The binder covered a largely hydrophobic surface near the C-terminus of adaptation to cold protein J from Shewanella oneidensis, made up of an extended loop and the helices on either side of it. All structures and binding effects described here were inferred by computation, not observed in experiments.

Target sequence: MINHFSVLGIKPSAKEDDIKKAYRRLSNKYHPDKLLGASDEEKEQASQQLERVKKAYEVLSDPKLRNAFIRDFNNVIVTDPNSAMRELWDQFYP

Starting minibinder, 64 residues: MTPQEAARLLKREMGDGARIRFDDGVVALVLRDPKGMIMRFIIPEKHFAEFAELFLPPYRAYVQ

Backbone model:
């Protein structure tokens, strides 16, 4: 279970400005340009973190999606049907 | 297919295994598998028909 606020390193009470600032900081931190010369594993880990950061921002920057997540952290917020289906398939159809 | 048509199709195929509520631009979907596992989704209405179209073929194959 992914806590999108934890991904951005902010509190659930954070304001839109704080969400945006956290997104900018973490996107820059995990940006591929920061990893030139890194190992393949380090690049893959940073890519996974960047994807989590982008997803967290996509959820938390939309008031309806943010409120749905705050209401229940177990809600799976679907921002991409294909990605969501892959996760569902791994759990629903072992 | 419209989101409403997709909802009717999911309910027809899954019965009590799918609970669906529309809430101003999003769809709250609760899926229950035969083992009783529950997954709760919040799906933007614009994505709901595609989600349903991707879900049903594997589901039909699984329940046969």
């Amino acid at each position: 279970m992914i806590n999108h606020f934890s991904v951005l390193g902010i509190k659930p009470s954070a304001k839109e400005d704080d969400i945006k600032k956290a997104y900018r900081r973490l996107s820059n931190k995990y940006h591929p340009d920061k990893l030139l010369g890194a190992s393949d594993e380090e690049k893959e880990q940073a890519s996974q973190q960047l994807e989590r950061v982008k997803k967290a921002y996509e959820v938390l920057s939309d008031p309806k999606l943010r409120n749905a997540f705050i209401r229940d952290f177990n809600n799976v917020i679907v921002t991409d049907p294909n990605s969501a289906m892959r996760e569902l398939w791994d759990q629903f159809y072992p | 297919m419209t989101p409403q048509e997709a909802a009717r199709l999911l309910k027809r195929e899954m019965g009590d295994g799918a609970r669906i509520r529309f809430d101003d631009g999003v769809v709250a979907l609760v899926l229950r598998d035969p083992k009783g596992m529950i997954m709760r989704f919040i799906i933007p209405e614009k994505h709901f028909a595609e989600f349903a179209e991707l879900f049903l073929p594997p589901y039909r194959a699984y329940v046969q």

In the starting design, binder strand 3 paired with the target loop through backbone hydrogen bonds to V76 and V78. Binder helix 2 lay along target residues P81 to Y93, and binder D24 formed a salt bridge with target K64. Every mutation was made in the binder, and each variant was compared with its parent, the best design up to that point.

The first variant carried R40S, at a strand 3 residue whose backbone hydrogen-bonded to that of target V76. With R40S, predicted binding weakened sharply, and the mutation was dropped. The complex could not be modelled reliably. Serine can make the same backbone bond, so the arginine side chain probably mattered, perhaps by steadying the strand.

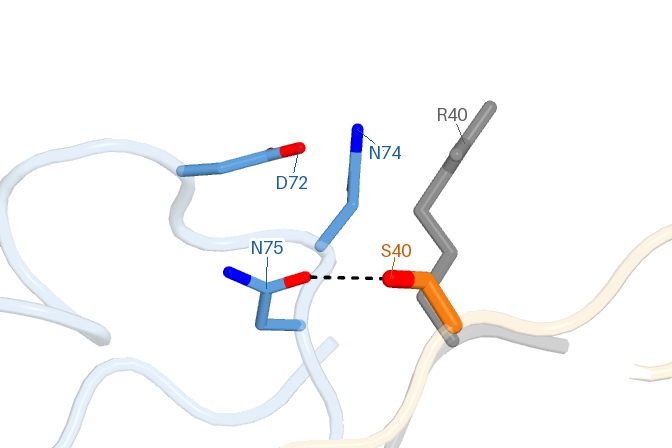
R40S near target D72, N74 and N75, with the old side chain in gray, the new one in orange and target residues in blue. Each close-up shows one of several predicted models, with close polar atoms joined by dashes; the text follows the consensus of the predictions, so the two can differ.

M39Q in strand 3 and F55V in helix 2 were made together. Both old residues touched target L88 and F92, with M39 also reaching Q91, and F55 reaching M85 and Y93. Modelled binding after these mutations was weaker, and the parent was kept. Q39 only grazed Q91, and V55 retained F92 alone. Reduced hydrophobic cover of the target helix was the likely cause, though this variant did not separate the two effects.

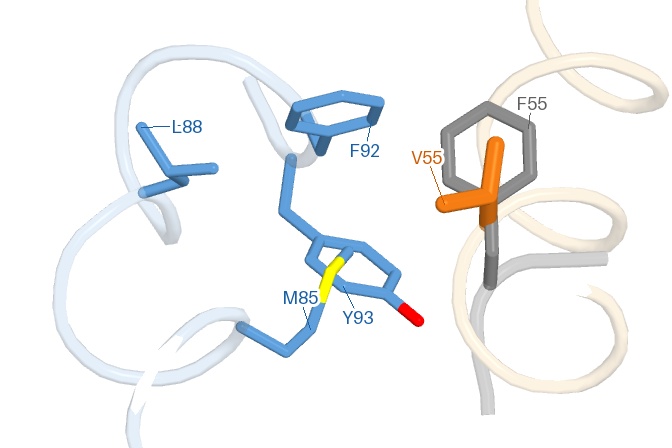
F55V with target M85, L88, F92 and Y93.

The next variant paired F41H with P58K. In strand 3, F41 had rested against target V76, V78 and L88, while P58 in helix 2 met W89. With both in place, computed binding stayed about level, and neither was retained. H41 kept the valines but not L88, and K58 added M85, so gains and losses may have offset each other.

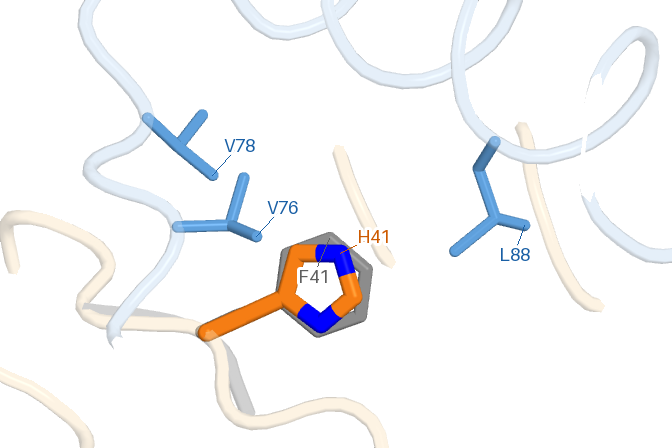
F41H with target V76, V78 and L88.

F41L alone then replaced the same ring beside target V76, V78 and L88. Next to the parent, this variant was predicted to bind better, and it became the new parent. L41 held both valines, binder F51 took up target L88, and binder Y59 reached target W89. A smaller side chain that remained hydrophobic, unlike histidine, may have let its neighbours settle more favorably.

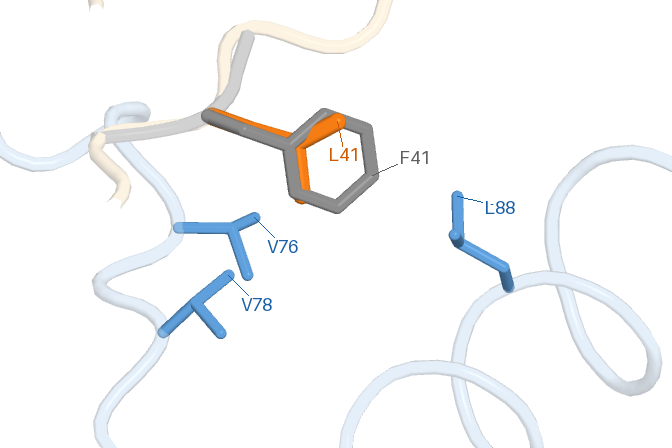
F41L with target V76, V78 and L88.

P44W, H47Y and L54I were introduced together. P44 in strand 3 had skimmed target L65 and V78; in helix 2, H47 touched target P81, and L54 touched P81, N82 and M85. With these mutations, expected binding weakened greatly, and all were discarded. No dependable binding arrangement emerged. Added bulk or branching may have disturbed the fit, but no single mutation could be blamed.

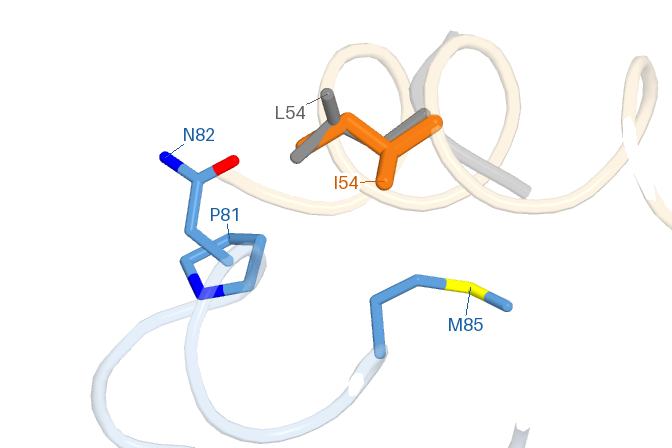
L54I with target P81, N82 and M85.

Another variant combined M37E, M39I and P58K. M37 in strand 3 had brushed target F92, M39 lay against V76, L88 and F92, and P58 against W89. Predicted binding afterwards was about the same, so the parent stood. E37 and I39 kept their predecessors' partners, and K58 again added M85. Binder F51 and F55 lost target L88, possibly cancelling any gains.

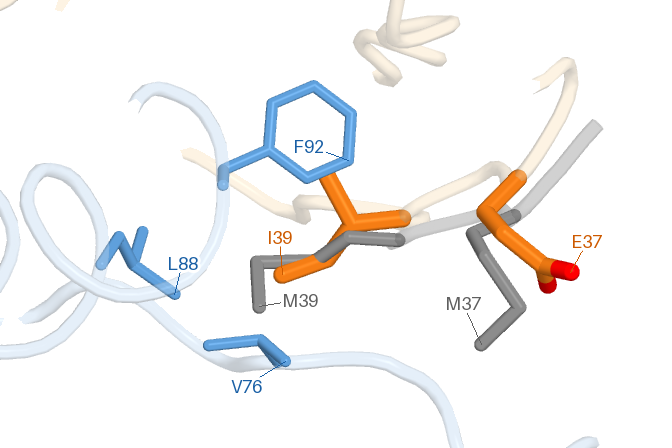
M39I and M37E with target V76, L88 and F92.

F55V was next made alone, removing a ring that contacted target M85, L88, W89 and Y93. With F55V in place, modelled binding fell, and the mutation was not kept. V55 reached only W89, and neighbouring binder F51 lost M85 and L88. Valine appeared too short to span this patch, consistent with the earlier variant that contained it.

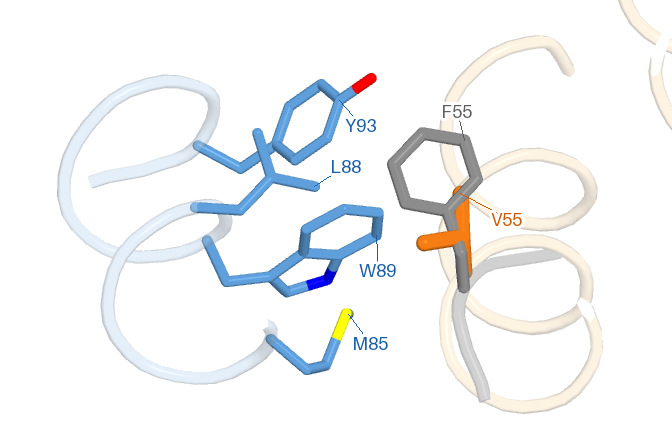
F55V with target M85, L88, W89 and Y93.

M37E was also tested singly, at the methionine that lightly touched target F92. Relative to the parent, this variant was computed to bind better, and it was carried forward. E37 likewise only brushed F92, so the contacts did not explain the gain. A charged side chain may simply have suited the interface rim better.

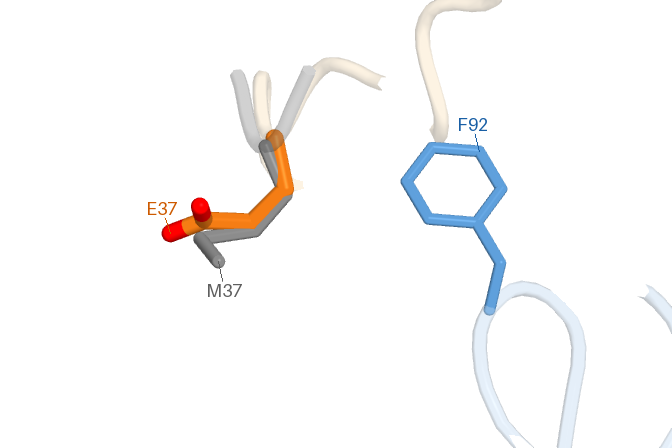
M37E with target F92.

V26L and V30T in strand 2 were combined with K35R in a loop. V26 had grazed target L65, while V30 and K35 made no lasting contact with the target. With these mutations, predicted binding improved slightly, and all three entered the parent. L26 leaned on target K64, whereas T30 and R35 remained unengaged. The longer leucine may have helped, but its effect was not isolated.

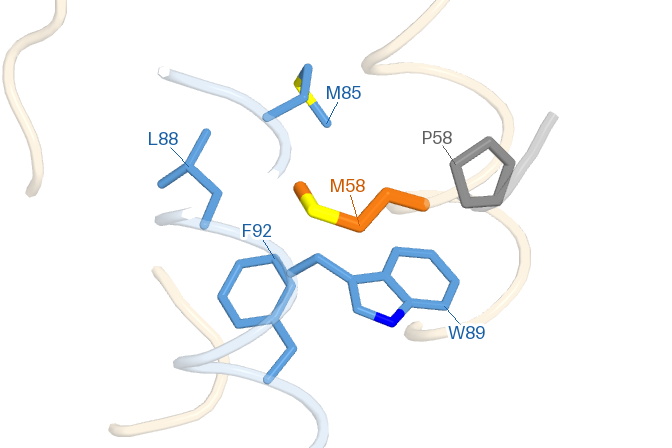
P58M with target M85, L88, W89 and F92.

That comparison was preceded by a variant carrying L31W, M39V and P58M on the M37E parent. L31 in strand 2 had touched target F92 and Y93, M39 had touched V76, L88 and F92, and P58 had met W89. Modelled binding after these mutations was far weaker, and none was retained. M58 spread over target M85, L88, W89 and F92, but V39 only skimmed V76, W31 kept just F92, and binder D24 lost its bonds to target K64, suggesting a shifted binder. The V26L, V30T and K35R variant therefore served as the next parent.

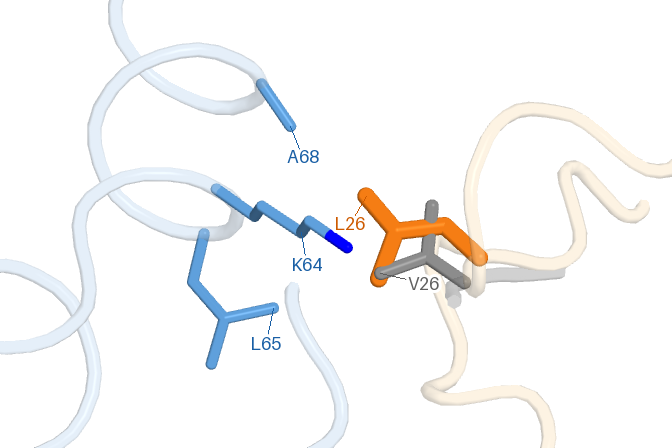
V26L with target K64, L65 and A68.

Y62V shortened a helix 2 residue that had rested on target Y93. With Y62V in place, computed binding fell steeply, and the tyrosine was kept. V62 had no stable target partner, binder F51 lost target M85, and binder F55 lost target L88. The ring probably helped to position the whole helix.

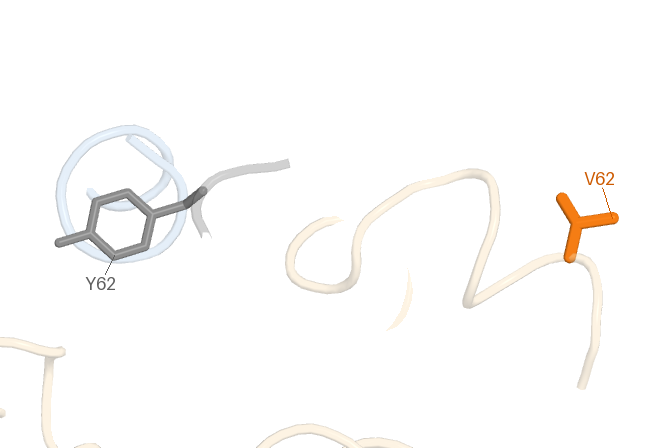
Y62V, with the old binder superposed on the new pose and no target residue near enough to be drawn.

D33N and I38T followed. D33 in strand 2 had touched target F92, and I38 in strand 3 had no persistent contact. Compared with the parent, this variant was predicted to bind better and replaced it. N33 hydrogen-bonded to the backbone of F92 and lay against F92 and Y93, while T38 brushed F92. Asparagine can donate a hydrogen bond where charged aspartate cannot, a plausible explanation, although I38T may have contributed.

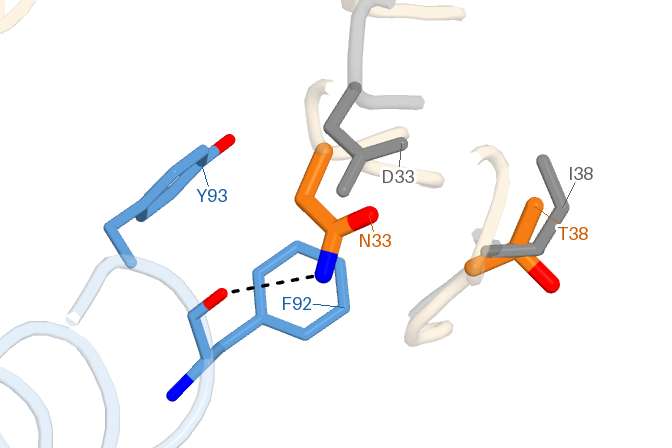
D33N and I38T with target F92 and Y93.

I43W enlarged a strand 3 residue that sat against target V78. With I43W, expected binding weakened severely, and the parent was kept. W43 still touched V78, but binder D24 lost its hydrogen bond and salt bridge to target K64, and binder L31 lost target L88. The bulky indole probably displaced the sheet.

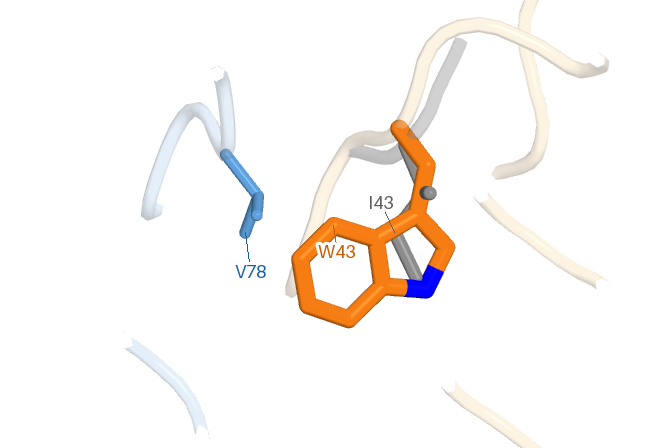
I43W with target V78.

A61E placed a charge in helix 2, where the alanine had no regular target contact. Modelled binding after A61E was weaker, and the mutation was dropped. E61 also found no partner, while binder L41, F55 and Y62 lost target V76, L88 and W89, respectively. The effect was presumably indirect.

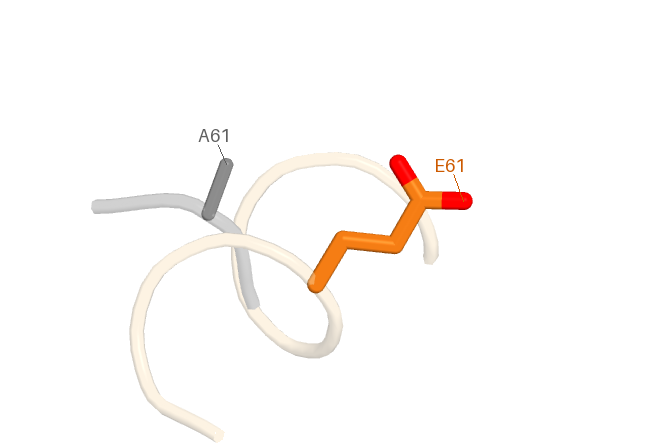
A61E, with no target residue near enough to be drawn.

G17D, R32E and R35Q each made the binder more negative. Loop residue G17 had no consistent contact, R32 in strand 2 grazed target F92 and Y93, and R35 by now rested on target P94. With these in place, predicted binding stayed roughly level, and the parent was unchanged. D17 remained unengaged, and E32 and Q35 made only glancing contacts, suggesting that this periphery tolerated the combined change in charge.

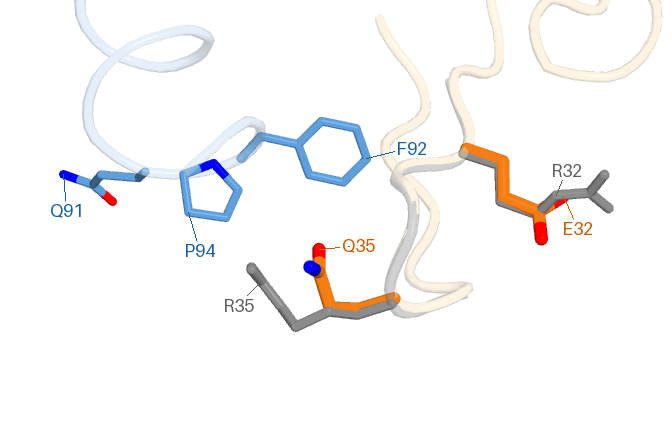
R35Q and R32E with target Q91, F92 and P94.

N33M replaced the amide that bonded to the backbone of target F92 and touched F92 and Y93. Next to the parent, this variant was computed to bind worse and was set aside. M33 met target W89 and F92 without the hydrogen bond, and binder L31 lost target L88 and F92. Together with the aspartate result, this suggested a preference for a compact hydrogen-bond donor.

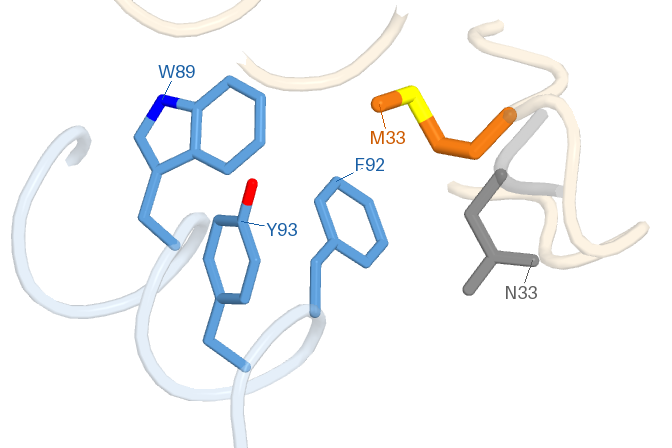
N33M with target W89, F92 and Y93.

The best design overall carried V26L, V30T, D33N, K35R, M37E, I38T and F41L. It was predicted to bind far better than the starting design, with a confidently modelled interface.

Final sequence: MTPQEAARLLKREMGDGARIRFDDGLVALTLRNPRGETMRLIIPEKHFAEFAELFLPPYRAYVQ

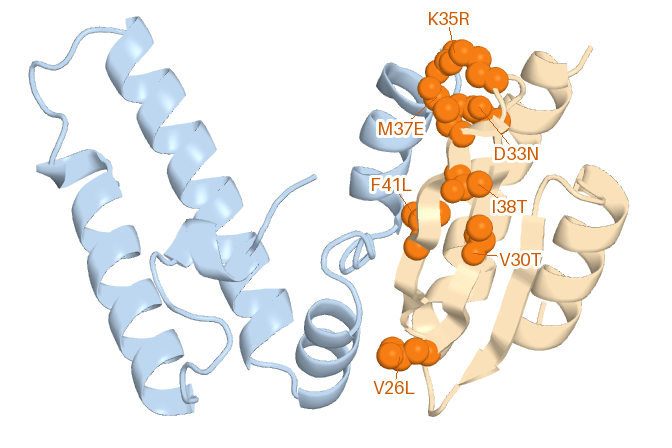
The final complex, with the target in pale blue, the binder in pale orange and side chains that differ from the start as orange spheres.

Overall, the predictions favored a binder strand paired through R40 and I42 with the backbone of target V76 and V78, with medium-sized hydrophobic side chains at binder positions 39, 41 and 43. They favored large aromatics at binder 55 and 62 over the target patch of M85, L88, W89 and Y93, supported by F51, L54, P58 and Y59. At the edges, the preferred design kept binder D24 against target K64, a neutral amide at 33 for the backbone of target F92, and glutamate at 37. The predictions disfavored serine at 40, valine at 55 or 62, tryptophan at 43, methionine at 33 and glutamate at 61, as well as the combinations that brought several bulkier residues into the interface at once.